Designing an antibody Fv against a ParE-like toxin

The target is a ParE-like toxin domain-containing protein: MKLVAIDRNLKAQKNAQDRIIKKGKELLKAFLRKEVYPKKLRDGYGYKMDINLDWRLFSEDLKVWLIVEHHAYNKLCGVKGTHK

The starting Fv, numbered sequentially along each chain: VH: QVQLVQSGAEVKKPGASVKVSCKASGYTFTNYFLSWVRQAPGQGIEWMGWILPKIDKANYAQKVQGRVTMTTDRSTSTAYMDLRSLRSDDTAVYYCARYGRPRNYHSSPIDYMYVWGQGTTVTVSS VL: DVVMTQSPLSLPVTLGQPASISCRSSQSLLILDDDSFLNWFQQRPGQSPRRLIYKVSNRDSGVPDRFSGSGSGTDFTLKISRVEAEDVGFYYCMQDLVLSETFGGGTKVEIK

This is the structural model for those sequences.
């Protein structure tokens, strides 16, 4: 998966549209202000917040965040969860 | 009404531990970050950490990292701050505080308030 | 960690006169093209702190309009346009940009 830097501690999939990056930035700022909270993923895979139906903010540590497609996110979780 | 009610004052010797409780009422406990801070006599406010009960995740200030554990009991809507290996400079009033959430379609104003507990005095002396 | 430095530490003021409190962060609080990560708290004698200002310049509910906040990047200011007797107490800036919360050392406001 090819990632591009958006800001300090934020990266996005190369194919993320500007409108998705903008929504992801706003959601991440809300989290940093403790105005929203992430969902904890099972088995230590990390944390997520939904940007929309097709896009997610994902983090392993709540510090570095990735804007990723739903399918790319599911592959990451599937690889870790299924092969345990 | 949103309330945070803390446990009573504690007197401890150096090397001991203290566990301060913070019982929440008037809101859905698991939906909010909860912070712990302290204030030494005549001093400013020092952040100790926060916990997000819904995902059981805590984040601690570096100054107290390794000596502090923050936990919750969802069934009683109570947060705990356990500080170990106490020193005289841990003497302070300890506060829990609830973060507000962003206003949404039908949120009441109380959901956006920053709410503080009444404080718990911990004195560490030989 | 981010260090927040306030000045002055003590601010005696005459009733009805303006007061100004400065806050400086050791790192820029600007991230994601947004400098909204600075808050101001008031602590009256014998009371728990209360938030006055969030997102640099937004007054919290019930806060009089004589309080205003401004600034960006590393430099922020709280102003009281006309100090009243009820404004006595300590004032703290606080950053919440990273996962930590860092308070300034505080400024004692008192009537001279």

Nothing here comes from measurement; every structure and every effect on binding is predicted.

The first step, heavy-chain F33E + Y99D, is predicted to be strongly deleterious, and the starting design remains the running best. Heavy-chain Phe33 lies against target Phe31, Lys34 and Tyr37, and heavy-chain Tyr99 also meets Lys34. Acids might seem to suit a lysine, but the variant cannot be placed reliably on the target. Probably this patch needs nonpolar cover that carboxylates cannot give.

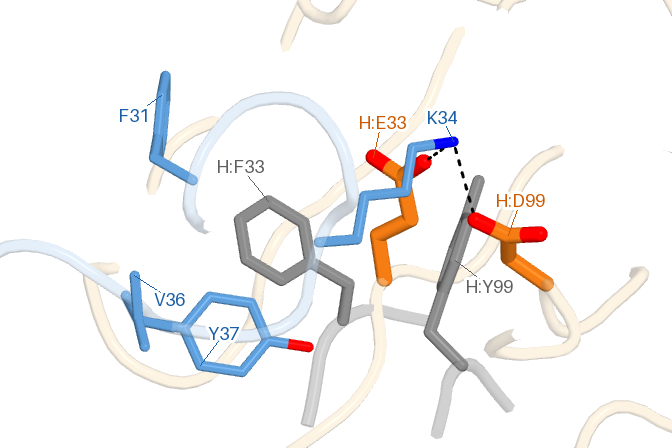
Heavy-chain F33E + Y99D, with old side chains in gray, new ones in orange, and target Phe31, Lys34, Val36 and Tyr37 in blue. Throughout, dashed lines are the polar contacts of just the one model drawn; the text counts only contacts that most of the models share.

Heavy-chain Y99P + light-chain L99P is predicted to be neutral and is not kept. The heavy-chain proline still meets target Lys34, while the light-chain proline retains target Lys63 but gives up Phe31 and Leu62. New interactions may compensate, including a salt bridge from light-chain Glu101 to target Lys34.

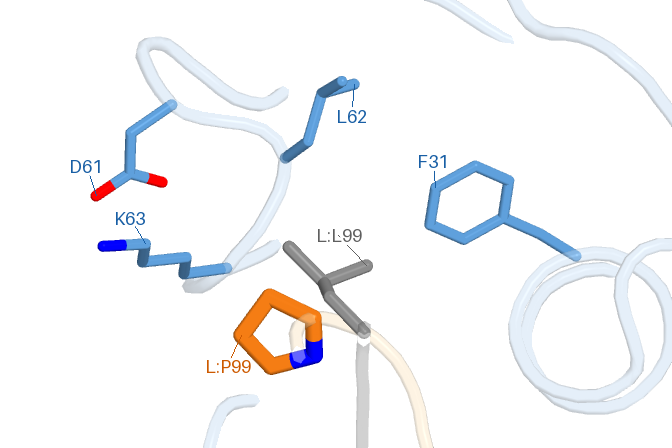
Light-chain L99P beside target Phe31, Asp61, Leu62 and Lys63.

With heavy-chain L52K + light-chain F37L, predicted affinity falls sharply, and the pair is dropped. Heavy-chain Leu52 rests on target Tyr37, and light-chain Phe37 spans target Lys29, Leu32 and Arg33 along a helix. Adding charge at one site or shrinking the other could spoil the fit, but the variant gives no dependable complex to inspect.

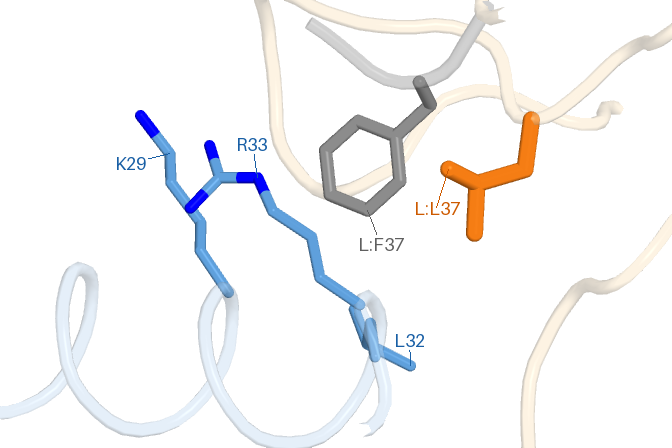
Light-chain F37L with target Lys29, Leu32 and Arg33.

Heavy-chain N31Y + light-chain L30F + L97N ranks level with the start and is set aside. Heavy-chain Tyr31 touches target Tyr37 without the asparagine's hydrogen bond, and both light-chain replacements shed marginal contacts with target Arg8. A new salt bridge between light-chain Lys55 and target Glu35 may balance these losses.

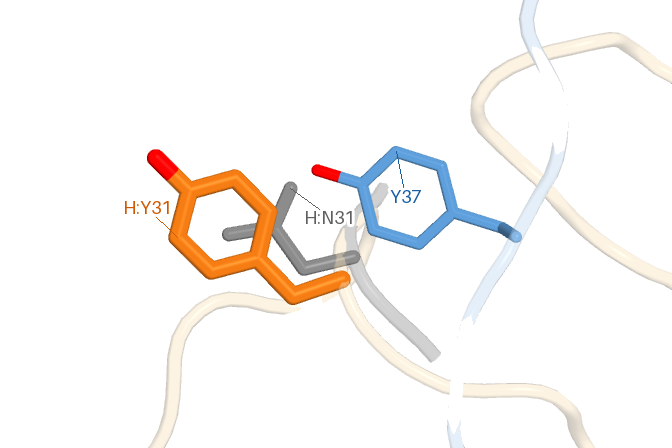
Heavy-chain N31Y next to target Tyr37.

Heavy-chain R101G + light-chain I31K outperforms the start in silico and becomes the running best. Light-chain Ile31 only grazes target Asp7 and Arg8, whereas the longer lysine hydrogen-bonds to the Arg8 backbone and lies against target Leu32. Heavy-chain residues 101 and 102 lose their packing against target Tyr37 and Glu35, respectively, but light-chain Glu101 gains a salt bridge to target Lys34. Either replacement could be responsible.

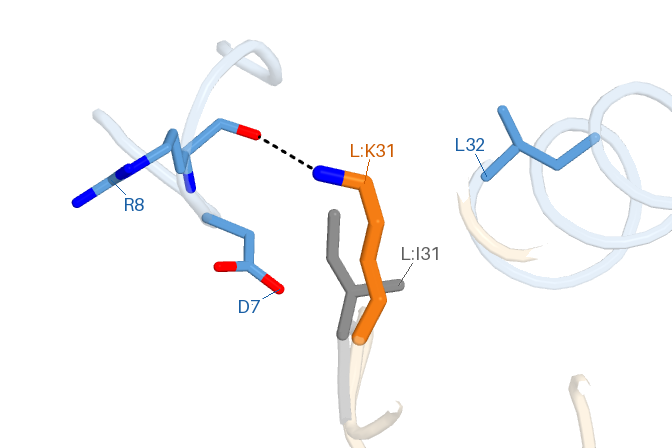
Light-chain I31K among target Asp7, Arg8 and Leu32.

On adding heavy-chain N31D + light-chain K31Y, predicted affinity rises, and both are carried forward. The tyrosine keeps the hydrogen bond to the target Arg8 backbone and spreads over Asp7, Arg8, Leu28 and Leu32. Nearby, light-chain Leu30 gains a backbone hydrogen bond to target Arg8, and light-chain Leu32 reaches target Leu10. Heavy-chain Asp31 loses the hydrogen bond to target Tyr37, so the broad ring seems the likelier contributor, although it is not tested alone.

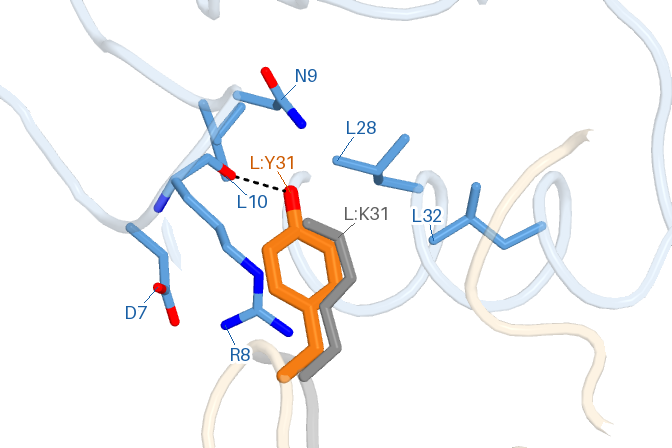
Light-chain K31Y with target Asp7, Arg8, Leu10, Leu28 and Leu32.

Heavy-chain P53I + light-chain Y31I ranks far worse and is discarded. Light-chain Ile31 touches only target Arg8, with no side-chain donor for its backbone, and the light-chain Glu101 salt bridge disappears. Heavy-chain Ile53 gains a backbone hydrogen bond to target Tyr37, though removing proline may also loosen its loop.

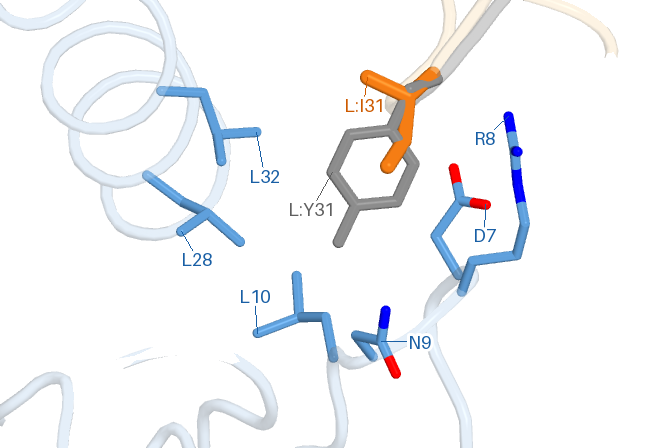
Light-chain Y31I near target Asp7, Arg8, Leu28 and Leu32.

Heavy-chain K54H + light-chain F37L leaves predicted affinity about where it is, so the running best stands. Histidine meets target Tyr37 as lysine does. The leucine keeps target Leu32 and Arg33 but loses Lys29, while packing elsewhere shifts both ways. This tolerance points to heavy-chain L52K as the earlier culprit, although the background now differs.

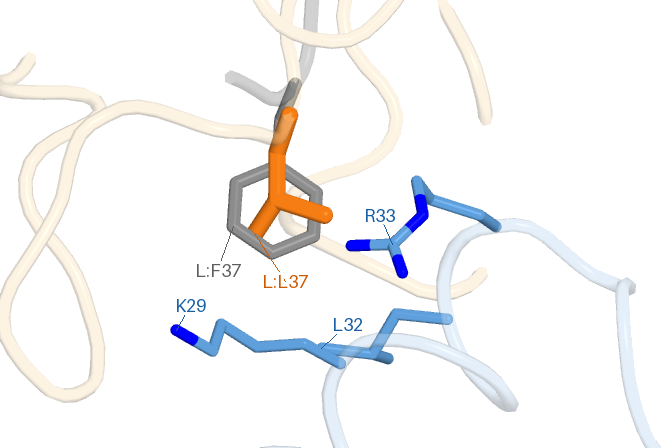
Light-chain F37L alongside target Lys29, Leu32 and Arg33.

The step with heavy-chain D31E + light-chain Y31N is predicted to be deleterious and is not retained. Either heavy-chain acid merely brushes target Tyr37. The small light-chain asparagine keeps contact with target Arg8 but loses the hydrogen bond and the ring's wider coverage, the probable cost. Light-chain Asp33 also ends up near the like-charged target Asp7.

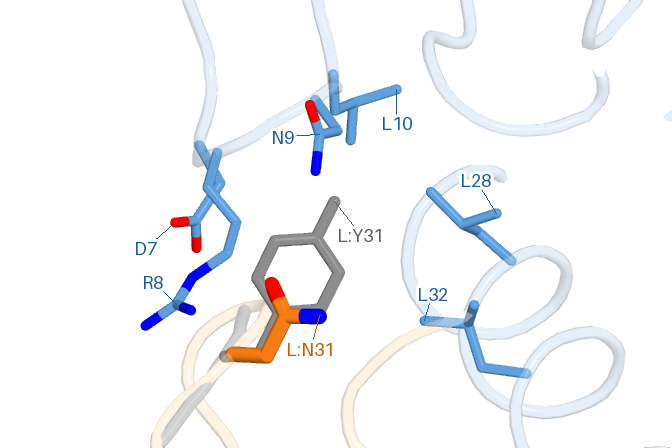
Light-chain Y31N with target Asp7, Arg8, Leu28 and Leu32.

Light-chain Y31E + E101A underperforms badly in silico and is dropped. The new glutamate pairs with target Arg8, but sits near the acidic Asp7 and forfeits the tyrosine's packing. The alanine, meanwhile, removes the salt bridge to target Lys34. Apparently neither the new ion pair nor fresh contacts from heavy-chain Arg103 to target Glu35 and Val36 can repay that.

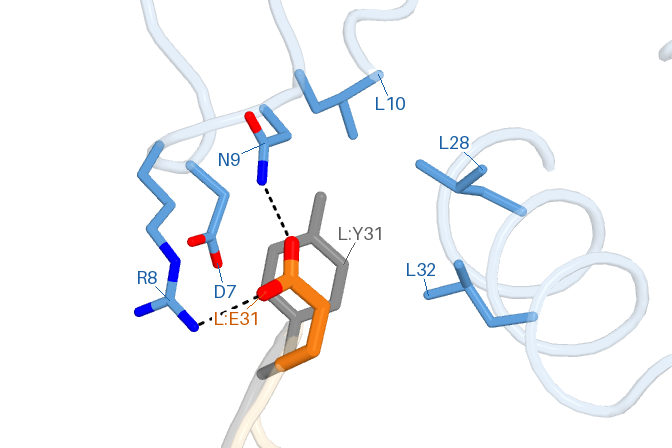
Light-chain Y31E beside target Asp7, Arg8, Leu28 and Leu32.

The variant with heavy-chain K54I + Y105G + light-chain L30F is predicted to bind better and becomes the running best. Heavy-chain Ile54 keeps the contact with target Tyr37, offering the ring a wholly nonpolar neighbor. Heavy-chain position 105 has no persistent target contact before or after. Light-chain residue 30 loses its backbone hydrogen bond to target Arg8, and its neighbors lose some packing against target Leu10 and Leu28. The contacts do not readily explain the gain.

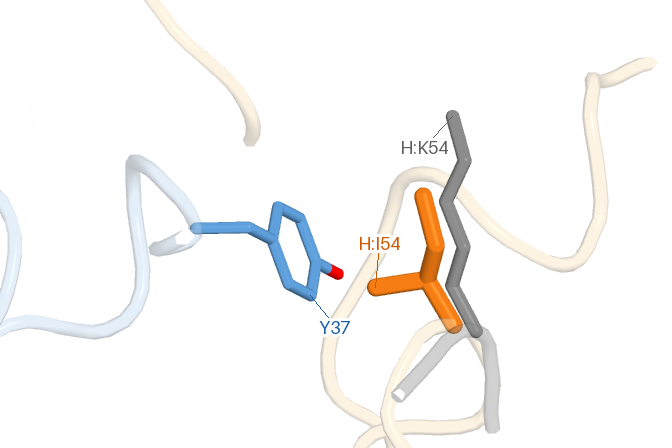
Heavy-chain K54I next to target Tyr37.

Heavy-chain P102V + light-chain D96E is predicted to be neutral and is left behind. Valine, which unlike proline has an amide hydrogen, forms a main-chain hydrogen bond with the backbone of target Glu35, to no evident advantage. Either light-chain acid lies against target Arg33, so the extra methylene seems to matter little.

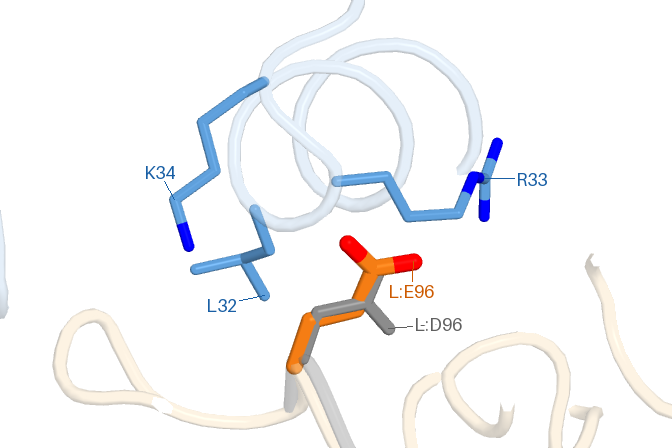
Light-chain D96E near target Leu32, Arg33 and Lys34.

Heavy-chain D31L + I54Y ranks about the same as the running best, which stays in place. Leucine makes fuller contact with target Tyr37 than aspartate does, and tyrosine keeps Tyr37 while extending to target Lys39. Simply covering more surface here appears to buy little.

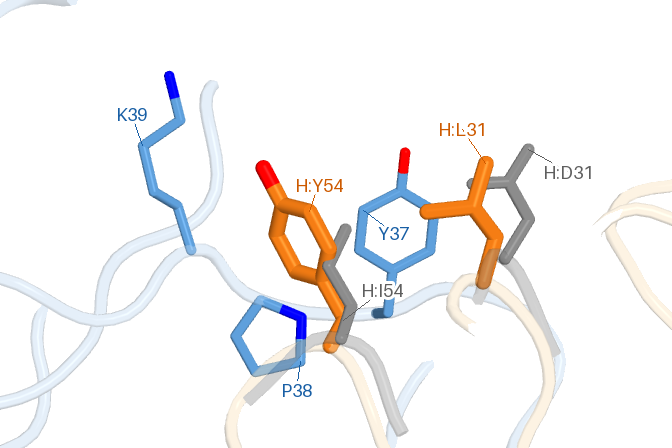
Heavy-chain D31L + I54Y around target Tyr37, Pro38 and Lys39.

With heavy-chain L52W + Y99F + G100A, predicted affinity falls, and none is kept. Tryptophan reaches beyond target Tyr37 to Pro38, Tyr47 and Leu62, phenylalanine stays on target Lys34, and alanine, like glycine, only skims the surface. The light chain gains salt bridges but loses packing against target Lys25 and Arg33. Added bulk may shift how the Fv sits, though the contacts give no clear cause.

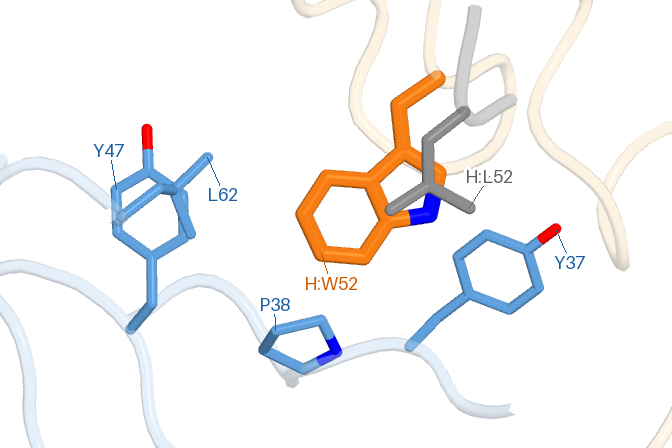
Heavy-chain L52W among target Tyr37, Pro38, Tyr47 and Leu62.

Heavy-chain F33W + light-chain L99Y makes no clear difference in silico and is not adopted. Tryptophan preserves aromatic cover of target Phe31 and Lys34, exchanging the Tyr37 contact for a hydrogen bond to the target Val36 backbone. Light-chain position 99 stays only loosely engaged.

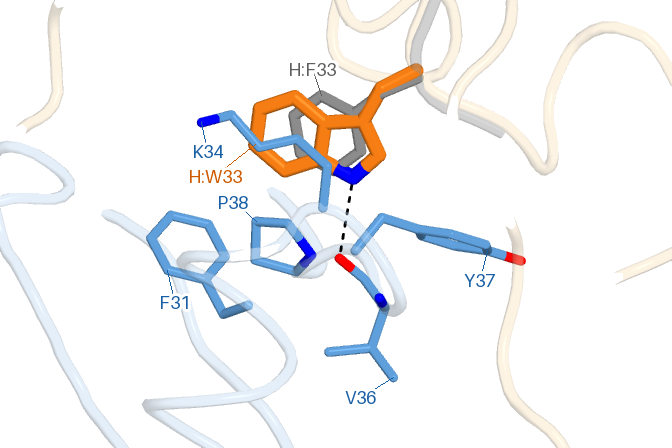
Heavy-chain F33W with target Phe31, Lys34, Val36 and Tyr37.

The Fv carrying heavy-chain F33L + W50D is predicted to bind far worse and is discarded. Leucine holds target Lys34 but loses Phe31 and Tyr37, and aspartate scarcely reaches the Lys34 that tryptophan lies against. As in the first step, two rings around this lysine go together, suggesting that the aromatic wall matters without showing which ring matters more.

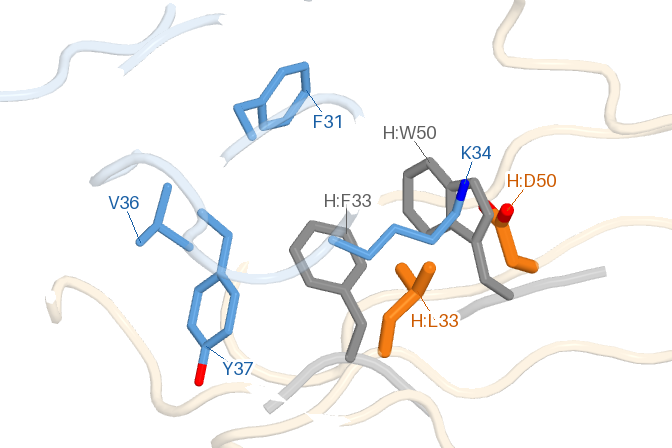
Heavy-chain F33L + W50D beside target Phe31, Lys34, Val36 and Tyr37.

Light-chain L32I + L99E is predicted to be neutral and is not taken up. Isoleucine reproduces leucine's backbone hydrogen bonds and its fit against target Asp7, Lys25, Leu28 and Lys29. The glutamate trades glancing contacts for a salt bridge to target Lys34, perhaps redundant because light-chain Glu101 already supplies one.

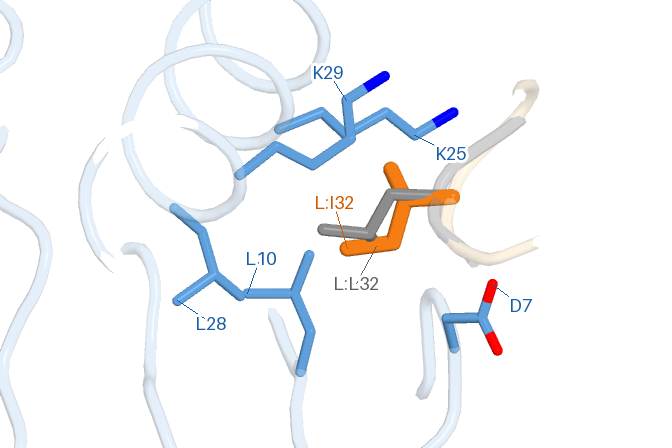
Light-chain L32I among target Asp7, Lys25, Leu28 and Lys29.

The best design overall carries heavy-chain N31D + K54I + R101G + Y105G and light-chain L30F + I31Y. It ranks far better than the start, and its interface is modelled with confidence.

Its sequence is: VH: QVQLVQSGAEVKKPGASVKVSCKASGYTFTDYFLSWVRQAPGQGIEWMGWILPIIDKANYAQKVQGRVTMTTDRSTSTAYMDLRSLRSDDTAVYYCARYGGPRNGHSSPIDYMYVWGQGTTVTVSS VL: DVVMTQSPLSLPVTLGQPASISCRSSQSLFYLDDDSFLNWFQQRPGQSPRRLIYKVSNRDSGVPDRFSGSGSGTDFTLKISRVEAEDVGFYYCMQDLVLSETFGGGTKVEIK

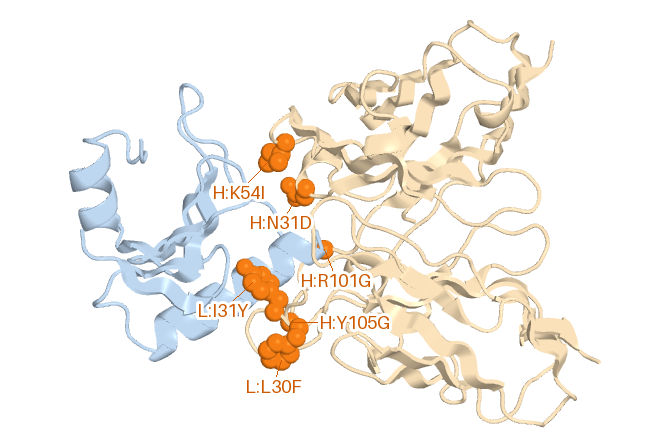
The whole final complex, with the target in pale blue, the Fv in pale orange and side chains that differ from the start as orange spheres.

For this target, the predictions favor an aromatic wall around Lys34: phenylalanine or tryptophan at heavy-chain 33, also covering target Phe31, together with heavy-chain Trp50, while light-chain Glu101 pairs with the charge. Beside target Tyr37 they favor a modest nonpolar residue, leucine, at heavy-chain 52. Heavy-chain 54 is isoleucine in the best design but seems permissive, as do heavy-chain 31 and light-chain 99.

On the light chain they favor tyrosine at 31, which both bonds to the target Arg8 backbone and covers target Leu32. Leucine or isoleucine at light-chain 32 and phenylalanine or leucine at 37 suit the target helix, where light-chain Asp33 and Asp34, never varied, pair with target Lys25 and Lys29. With the caveat that replacements always come in groups, the predictions argue against stripping the rings around target Lys34, against lysine or tryptophan at heavy-chain 52, and against smaller or acidic side chains at light-chain 31.